Student: A methionine on one strand of our target, an actinomycete pyridoxine/pyridoxamine 5'-phosphate oxidase, lies beneath a helix of the minibinder.

Target: MGVELSEAVRALIDGRNYAALATINADGGPQTSAMWVGRDGDDLLFSTVAGRSKERNMRRDPRVSVTIMDREDPERYTEIRGRASITPDPERSLDNELSHKYDGRDAGPDAPGAERVIVRVVAERVTGHVR

Starting binder: MDYSKMTKEEVKEELEKIYEKGDTAFALALIAFILALWKEENHPDIAVEDIDIDFSNFDVDALLS

Modelled complex:
């Protein structure tokens, strides 16, 4: 069960702002990725490909941190700590949705054999200057 | 500041400054933010999801290539 996000936090997620998704490597160190981000209610959604380091990290240890900065003013940022879960996206529906949000078009082709997945982050704590 | 309009050299200097202050979670988030905006304008062929930054292996030249 996640925490409720404020309207201000939802607006940051809904805008064309890039997220920084931090995951935990096997050695305990962090990996941070730039990501397109979406929302389903108060859950954050990311599209990635099975087998990538971030995807393997989240399967091993679901703890993540997501920082979203306003593209016009990075001092207007939120940090959302939560837990990731991963489900298949064989139709690439989230990937296409995010491509429309950010680029105004359907997603381009994936590499042969790529398996798209949806990462769902349930928020547990919100901090930062926008909360 | 409009990071997307910086030259490669200016971006490199800015990222190095941020990293030198510390490899905190916020510093890495800011680096990811700057890279995403810069590549959006200057390398639209590079997918945002391919921008990955590890604390233990920070290489600004590789990130900008």
């Amino acid at each position: 069960m996640g925490v409720e996000l404020s309207e201000a936090v939802r607006a940051l997620i809904d805008g064309r702002n890039y997220a920084a998704l931090a995951t935990i490597n096997a050695d305990g160190g962090p990996q941070t990725s730039a990501m397109w981000v979406g929302r389903d209610g108060d859950d954050l959604l990311f599209s990635t490909v099975a087998g990538r380091s971030k995807e393997r990290n989240m399967r091993r240890d679901p703890r993540v941190s997501v920082t979203i900065m306003d593209r016009e003013d990075p001092e207007r940022y939120t940090e959302i700590r939560g837990r990731a879960s991963i489900t298949p996206d064989p139709e690439r529906s989230l990937d296409n949705e995010l491509s429309h949000k950010y680029d105004g078009r359907d997603a381009g082709p994936d590499a042969p054999g790529a398996e798209r997945v949806i990462v769902r982050v349930v928020a547990e704590r919100v901090t930062g200057h926008v909360r | 500041m409009d990071y997307s309009k910086m030259t490669k050299e200016e971006v490199k200097e800015e990222l190095e400054k941020i990293y030198e202050k510390g490899d905190t979670a916020f510093a890495l988030a800011l680096i990811a933010f700057i890279l995403a905006l810069w590549k959006e304008e200057n390398h639209p062929d590079i997918a945002v999801e391919d921008i990955d930054i590890d604390f233990s292996n920070f290489d600004v030249d590789a990130l900008l290539s």

Tutor: That is the target's Met69. All structures and binding effects here are computed from modelled interfaces, not measured. Each mutant is compared with the reference, the best design so far.

Student: I can only afford changes that improve binding. Does V48P qualify?

Tutor: It doesn't; predicted binding is flat. The binder's loop valine packs against the target's Tyr18, Ala34, Met35 and Trp36, while proline only grazes Tyr18 and Trp36, apparently at little cost.

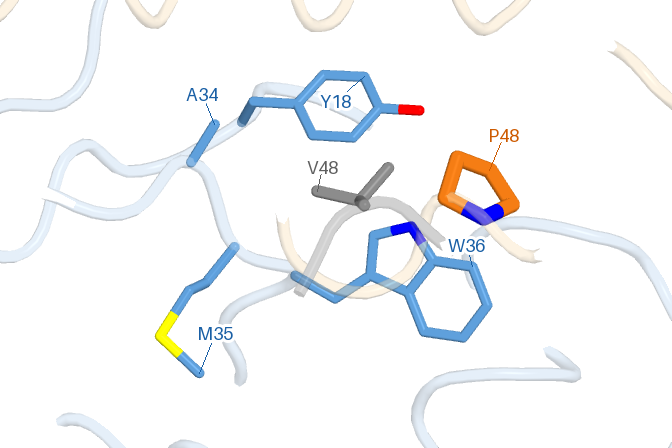
V48P near Tyr18 and Trp36, with the old side chain gray, the new orange and target residues blue. These views use one predicted model apiece and draw its polar contacts as dashes; the discussion ignores those that don't recur across predictions.

Student: How does affinity respond to A36E with D52P?

Tutor: Predicted affinity falls sharply, with no reliable bound structure. Originally, helical Ala36 touches the target's Tyr18, and strand residue Asp52 pairs with its Arg52 and Lys54. Glutamate may crowd the ring, or proline may disrupt the strand and its salt bridges.

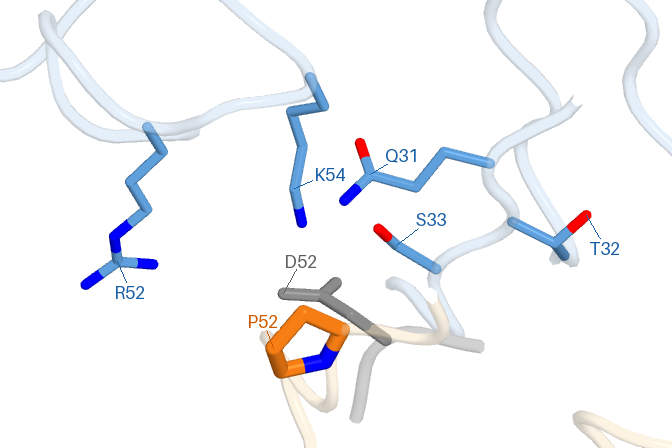
D52P near target Ser33, Arg52 and Lys54.

Student: Are A29L and V48L likely to make the binder stickier?

Tutor: No, likely far less sticky; the model cannot place it confidently. Ala29, on the helix, rests against the target's Thr67. Either leucine could be too bulky.

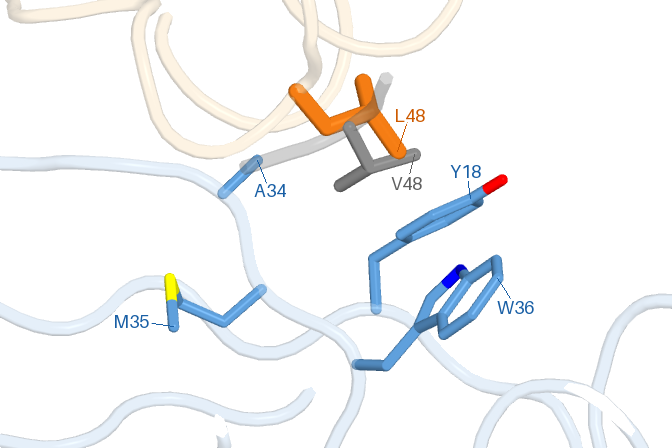
V48L near target Tyr18 and Trp36.

Student: Will A29M with I53Q bind worse?

Tutor: Yes, much worse by prediction, again without a trustworthy complex. Ile53 bonds to the target's Thr32 through its backbone, which glutamine could also do, so I suspect position 29, though neither change is isolated.

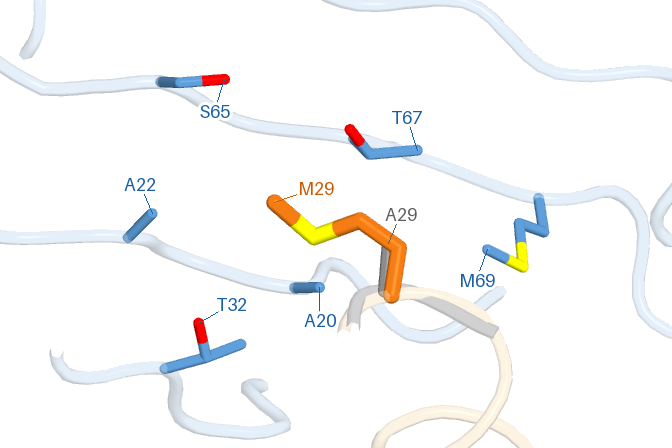
A29M near target Ala20, Thr67 and Met69.

Student: What does A29F do?

Tutor: Decline, predicted to be steep. This change alone leaves no dependable binding arrangement, suggesting that a ring cannot fit where alanine meets the target's Thr67.

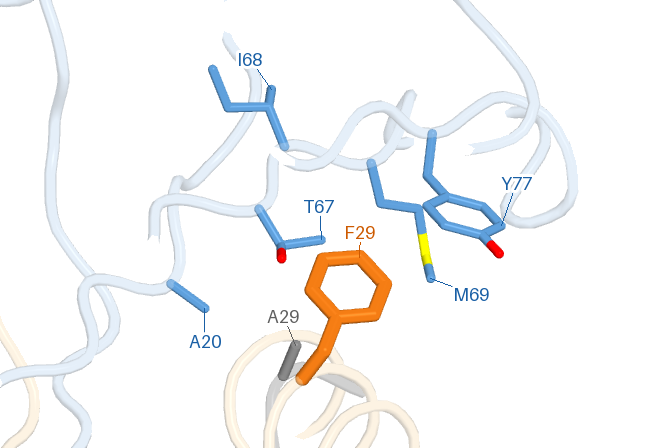
A29F near target Thr67, Met69 and Tyr77.

Student: True or false: combining A32I, V48P and I53V loosens binding.

Tutor: False; predicted binding tightens, and this becomes the reference. Helical Ala32 touches only the target's Ala34, whereas isoleucine also reaches Ala20, Thr32 and Ser33, plausibly filling spare room. Pro48 packs against the target's Tyr18, Ala34 and Trp36, and Val53 keeps its backbone bond. V48P alone is neutral, but the credit here remains shared.

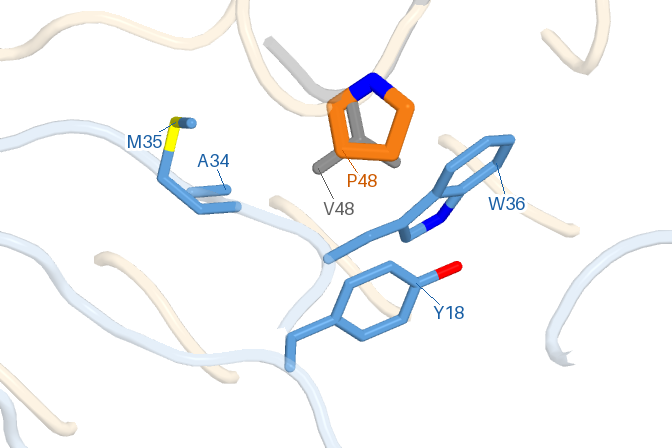
V48P near target Tyr18, Ala34 and Trp36.

Student: Does F26I with F33E and D50Y merit my budget?

Tutor: It doesn't; predicted binding goes down. On the helix, position 26 loses the target's Met69, and position 33 loses Asp70, Arg71 and Pro74. Loop residue Tyr50 trades a salt bridge to the target's Arg52 for packing. Any of these losses could matter.

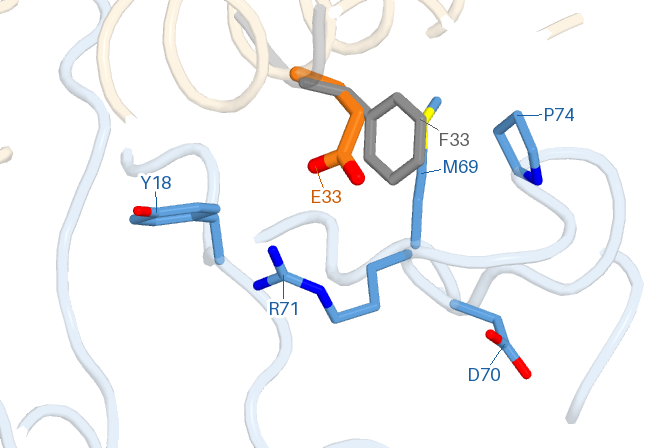
F33E near target Met69, Arg71 and Pro74.

Student: What happens to affinity with A29I?

Tutor: Predicted affinity falls a long way. Isoleucine adds the target's Ala20 and Met69 to Thr67, yet binder Ile32 loses Ala20 and Ile51 loses its backbone bond to Ala34. The extra bulk seems to displace its neighbours.

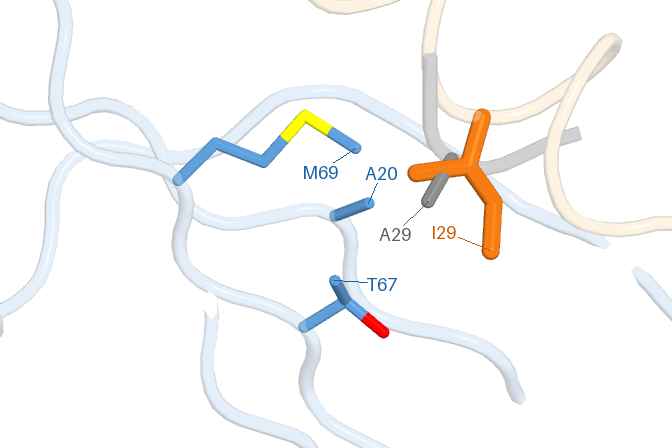
A29I near target Ala20, Thr67 and Met69.

Student: Is L63I likely to be stickier?

Tutor: Yes, likely stickier, so it joins the reference. Neither side chain, in the binder's last helix, steadily touches the target. Binder Asp52 shifts its hydrogen bond from the target's Ser33 to Gln31 and loses Lys54, but the contacts don't really explain the gain.

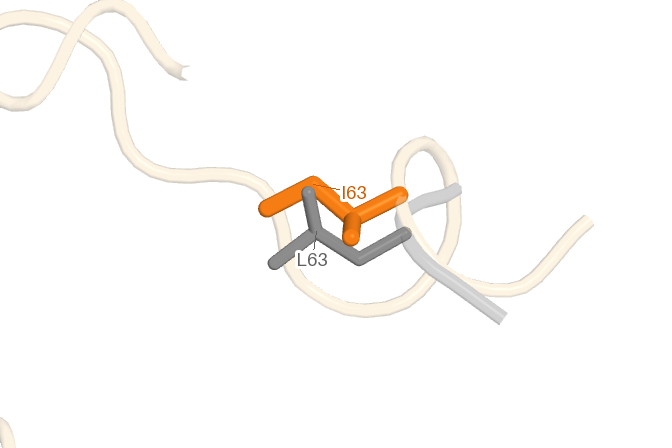
L63I, with no target residue close enough to draw.

Student: Is L30I with D54Q going to bind worse?

Tutor: Yes, far worse in the model. Helical Leu30 packs against the target's Met69 and Pro74; isoleucine merely brushes Met69. Gln54 gains a hydrogen bond to the target's Asn25, but binder Asp52 loses Gln31 and Phe55 loses its backbone bond to Pro30, perhaps loosening the strand.

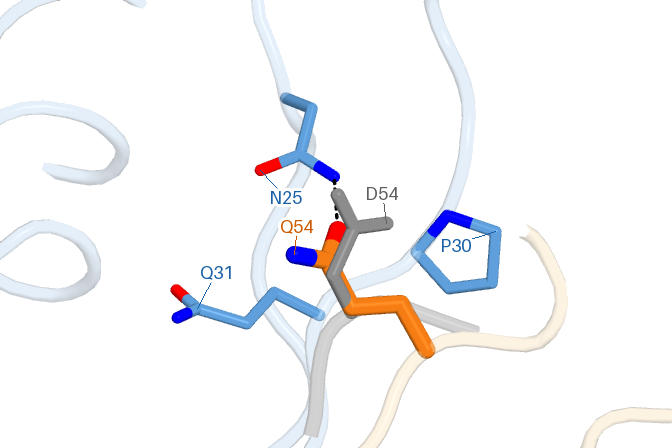
D54Q near target Asn25, Pro30 and Gln31.

Student: A verdict on F33M with I51V?

Tutor: Decline, and a large predicted one. Methionine keeps the target's Met69 and Pro74 but misses Arg71, while loop residue Val51 preserves the contacts with Ala34. The missing ring may matter, though the binder also loses its bonds to Gln31 and Pro30.

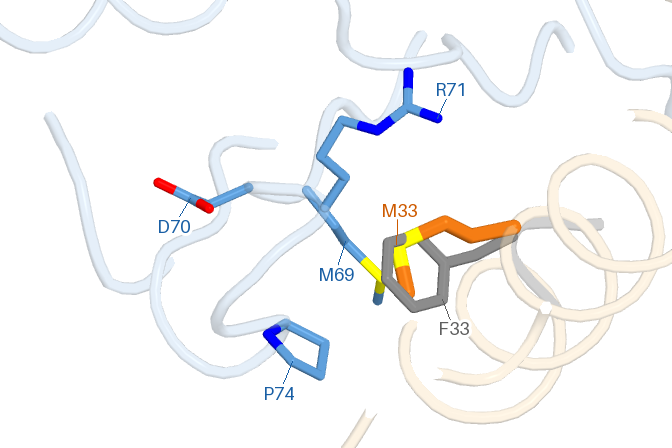
F33M near target Met69, Arg71 and Pro74.

Student: True or false: F26A, P48S and E49D together bind less tightly.

Tutor: True, much less tightly by prediction. Ala26 loses the target's Tyr77 and scarcely reaches Met69. Ser48 gains a backbone bond to Trp36 but leaves Tyr18 and Ala34. Asp49 retains salt bridges to the target's Arg52 and Arg116, but not the backbone bond to Ala34. Polar contacts apparently cannot offset these losses.

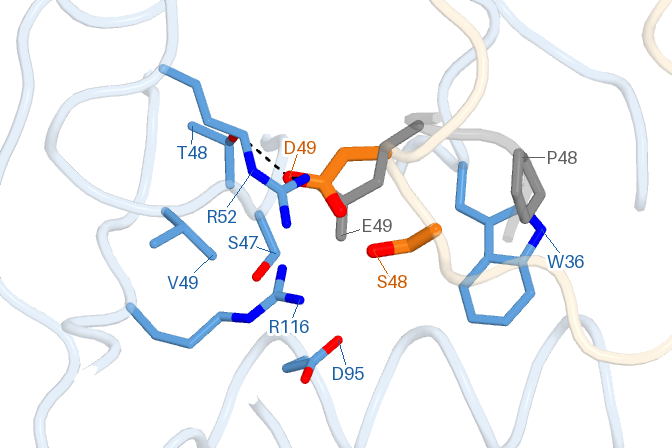
E49D and P48S near target Trp36, Arg52 and Arg116.

Student: Does D23S with A25S qualify for the budget?

Tutor: It qualifies; predicted binding goes up, and both carry forward. Neither original residue steadily contacts the target. Ser25, on the helix, now hydrogen-bonds to the target's Glu79. Loop residue Ser23 stays unengaged, though removing a negative charge might help.

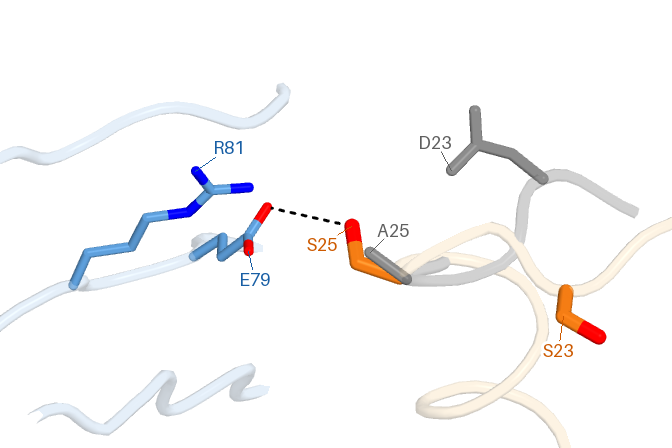
A25S and D23S near target Glu79 and Arg81.

Student: Describe the affinity after S56E.

Tutor: Predicted affinity drops steeply. The loop serine skims the target's Asp27 and Pro30, whereas glutamate brings a like charge close to Asp27, probably repelling it. The binder's bonds to Glu79 and Gln31 also disappear.

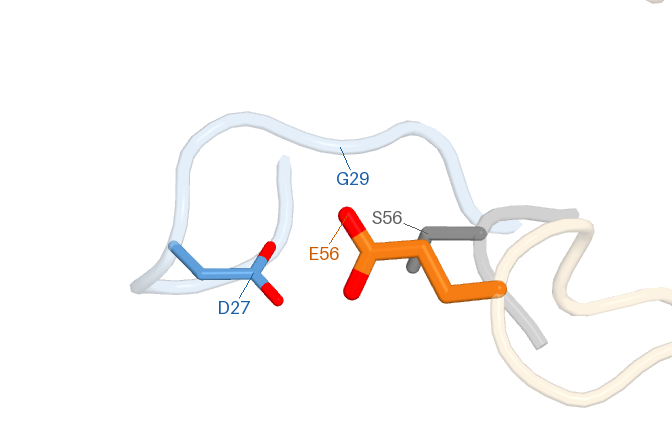
S56E near target Asp27 and Gly29.

Student: Do F26M, L30F and P48G make it stickier?

Tutor: No, likely far less sticky. Positions 26 and 30 both lose the target's Met69, keeping Tyr77 and Pro74 respectively. Gly48 only grazes Trp36, and binder Glu49 loses its backbone bond to Ala34. Uncovering the methionine and slackening the loop could both contribute.

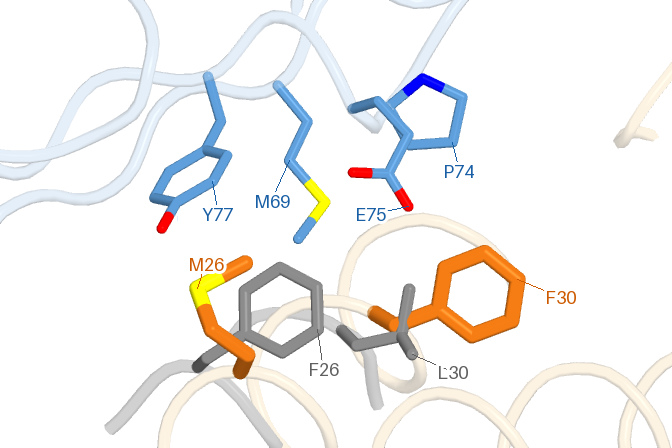
F26M and L30F near target Met69, Pro74 and Tyr77.

Student: Will L28H with S56N bind worse?

Tutor: No, it is predicted to bind better and becomes the reference. Helical His28 touches the target's Pro30 more lightly than leucine. Asn56 skims Asp27, Gly29 and Pro30 without glutamate's charge, and binder Ser25 loses its bond to Glu79. These contacts leave the gain unexplained.

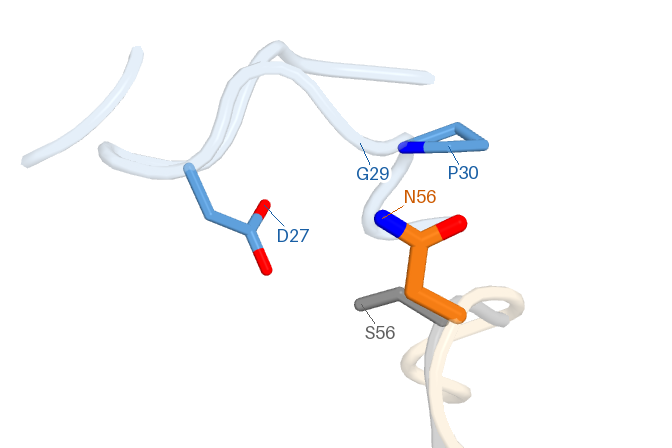
S56N near target Asp27, Gly29 and Pro30.

Student: Which design is best overall?

Tutor: That last mutant, predicted to bind far better than the start. It carries D23S, A25S, L28H, A32I, V48P, I53V, S56N and L63I.

Final binder: MDYSKMTKEEVKEELEKIYEKGSTSFAHALIIFILALWKEENHPDIAPEDIDVDFNNFDVDAILS

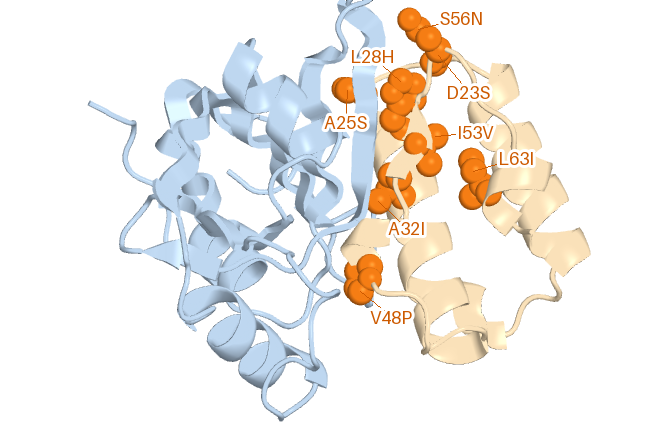
The final complex, with target pale blue, binder pale orange and changed side chains as orange spheres.

Student: What does this target want from a binder?

Tutor: The predictions favor a hydrophobic helix face, with Phe26, Leu30 and Phe33 covering the target's Met69, a small alanine at 29, and Ile32 against the target's Ala20 and Ala34. Binder Ala36, Leu37 and Glu40 meet the target's Tyr18, as does proline or valine at 48.

Alongside, they favor backbone bonds from binder positions 49, 51, 53 and 55 to the target's Ala34, Thr32 and Pro30, with acidic Glu49 and Asp50 facing its Arg52. They disfavor bulk at 29 and negative charge at 56. Mutants that thin the packing around the target's Met69 or put proline at binder position 52 also fare poorly, though always alongside other changes.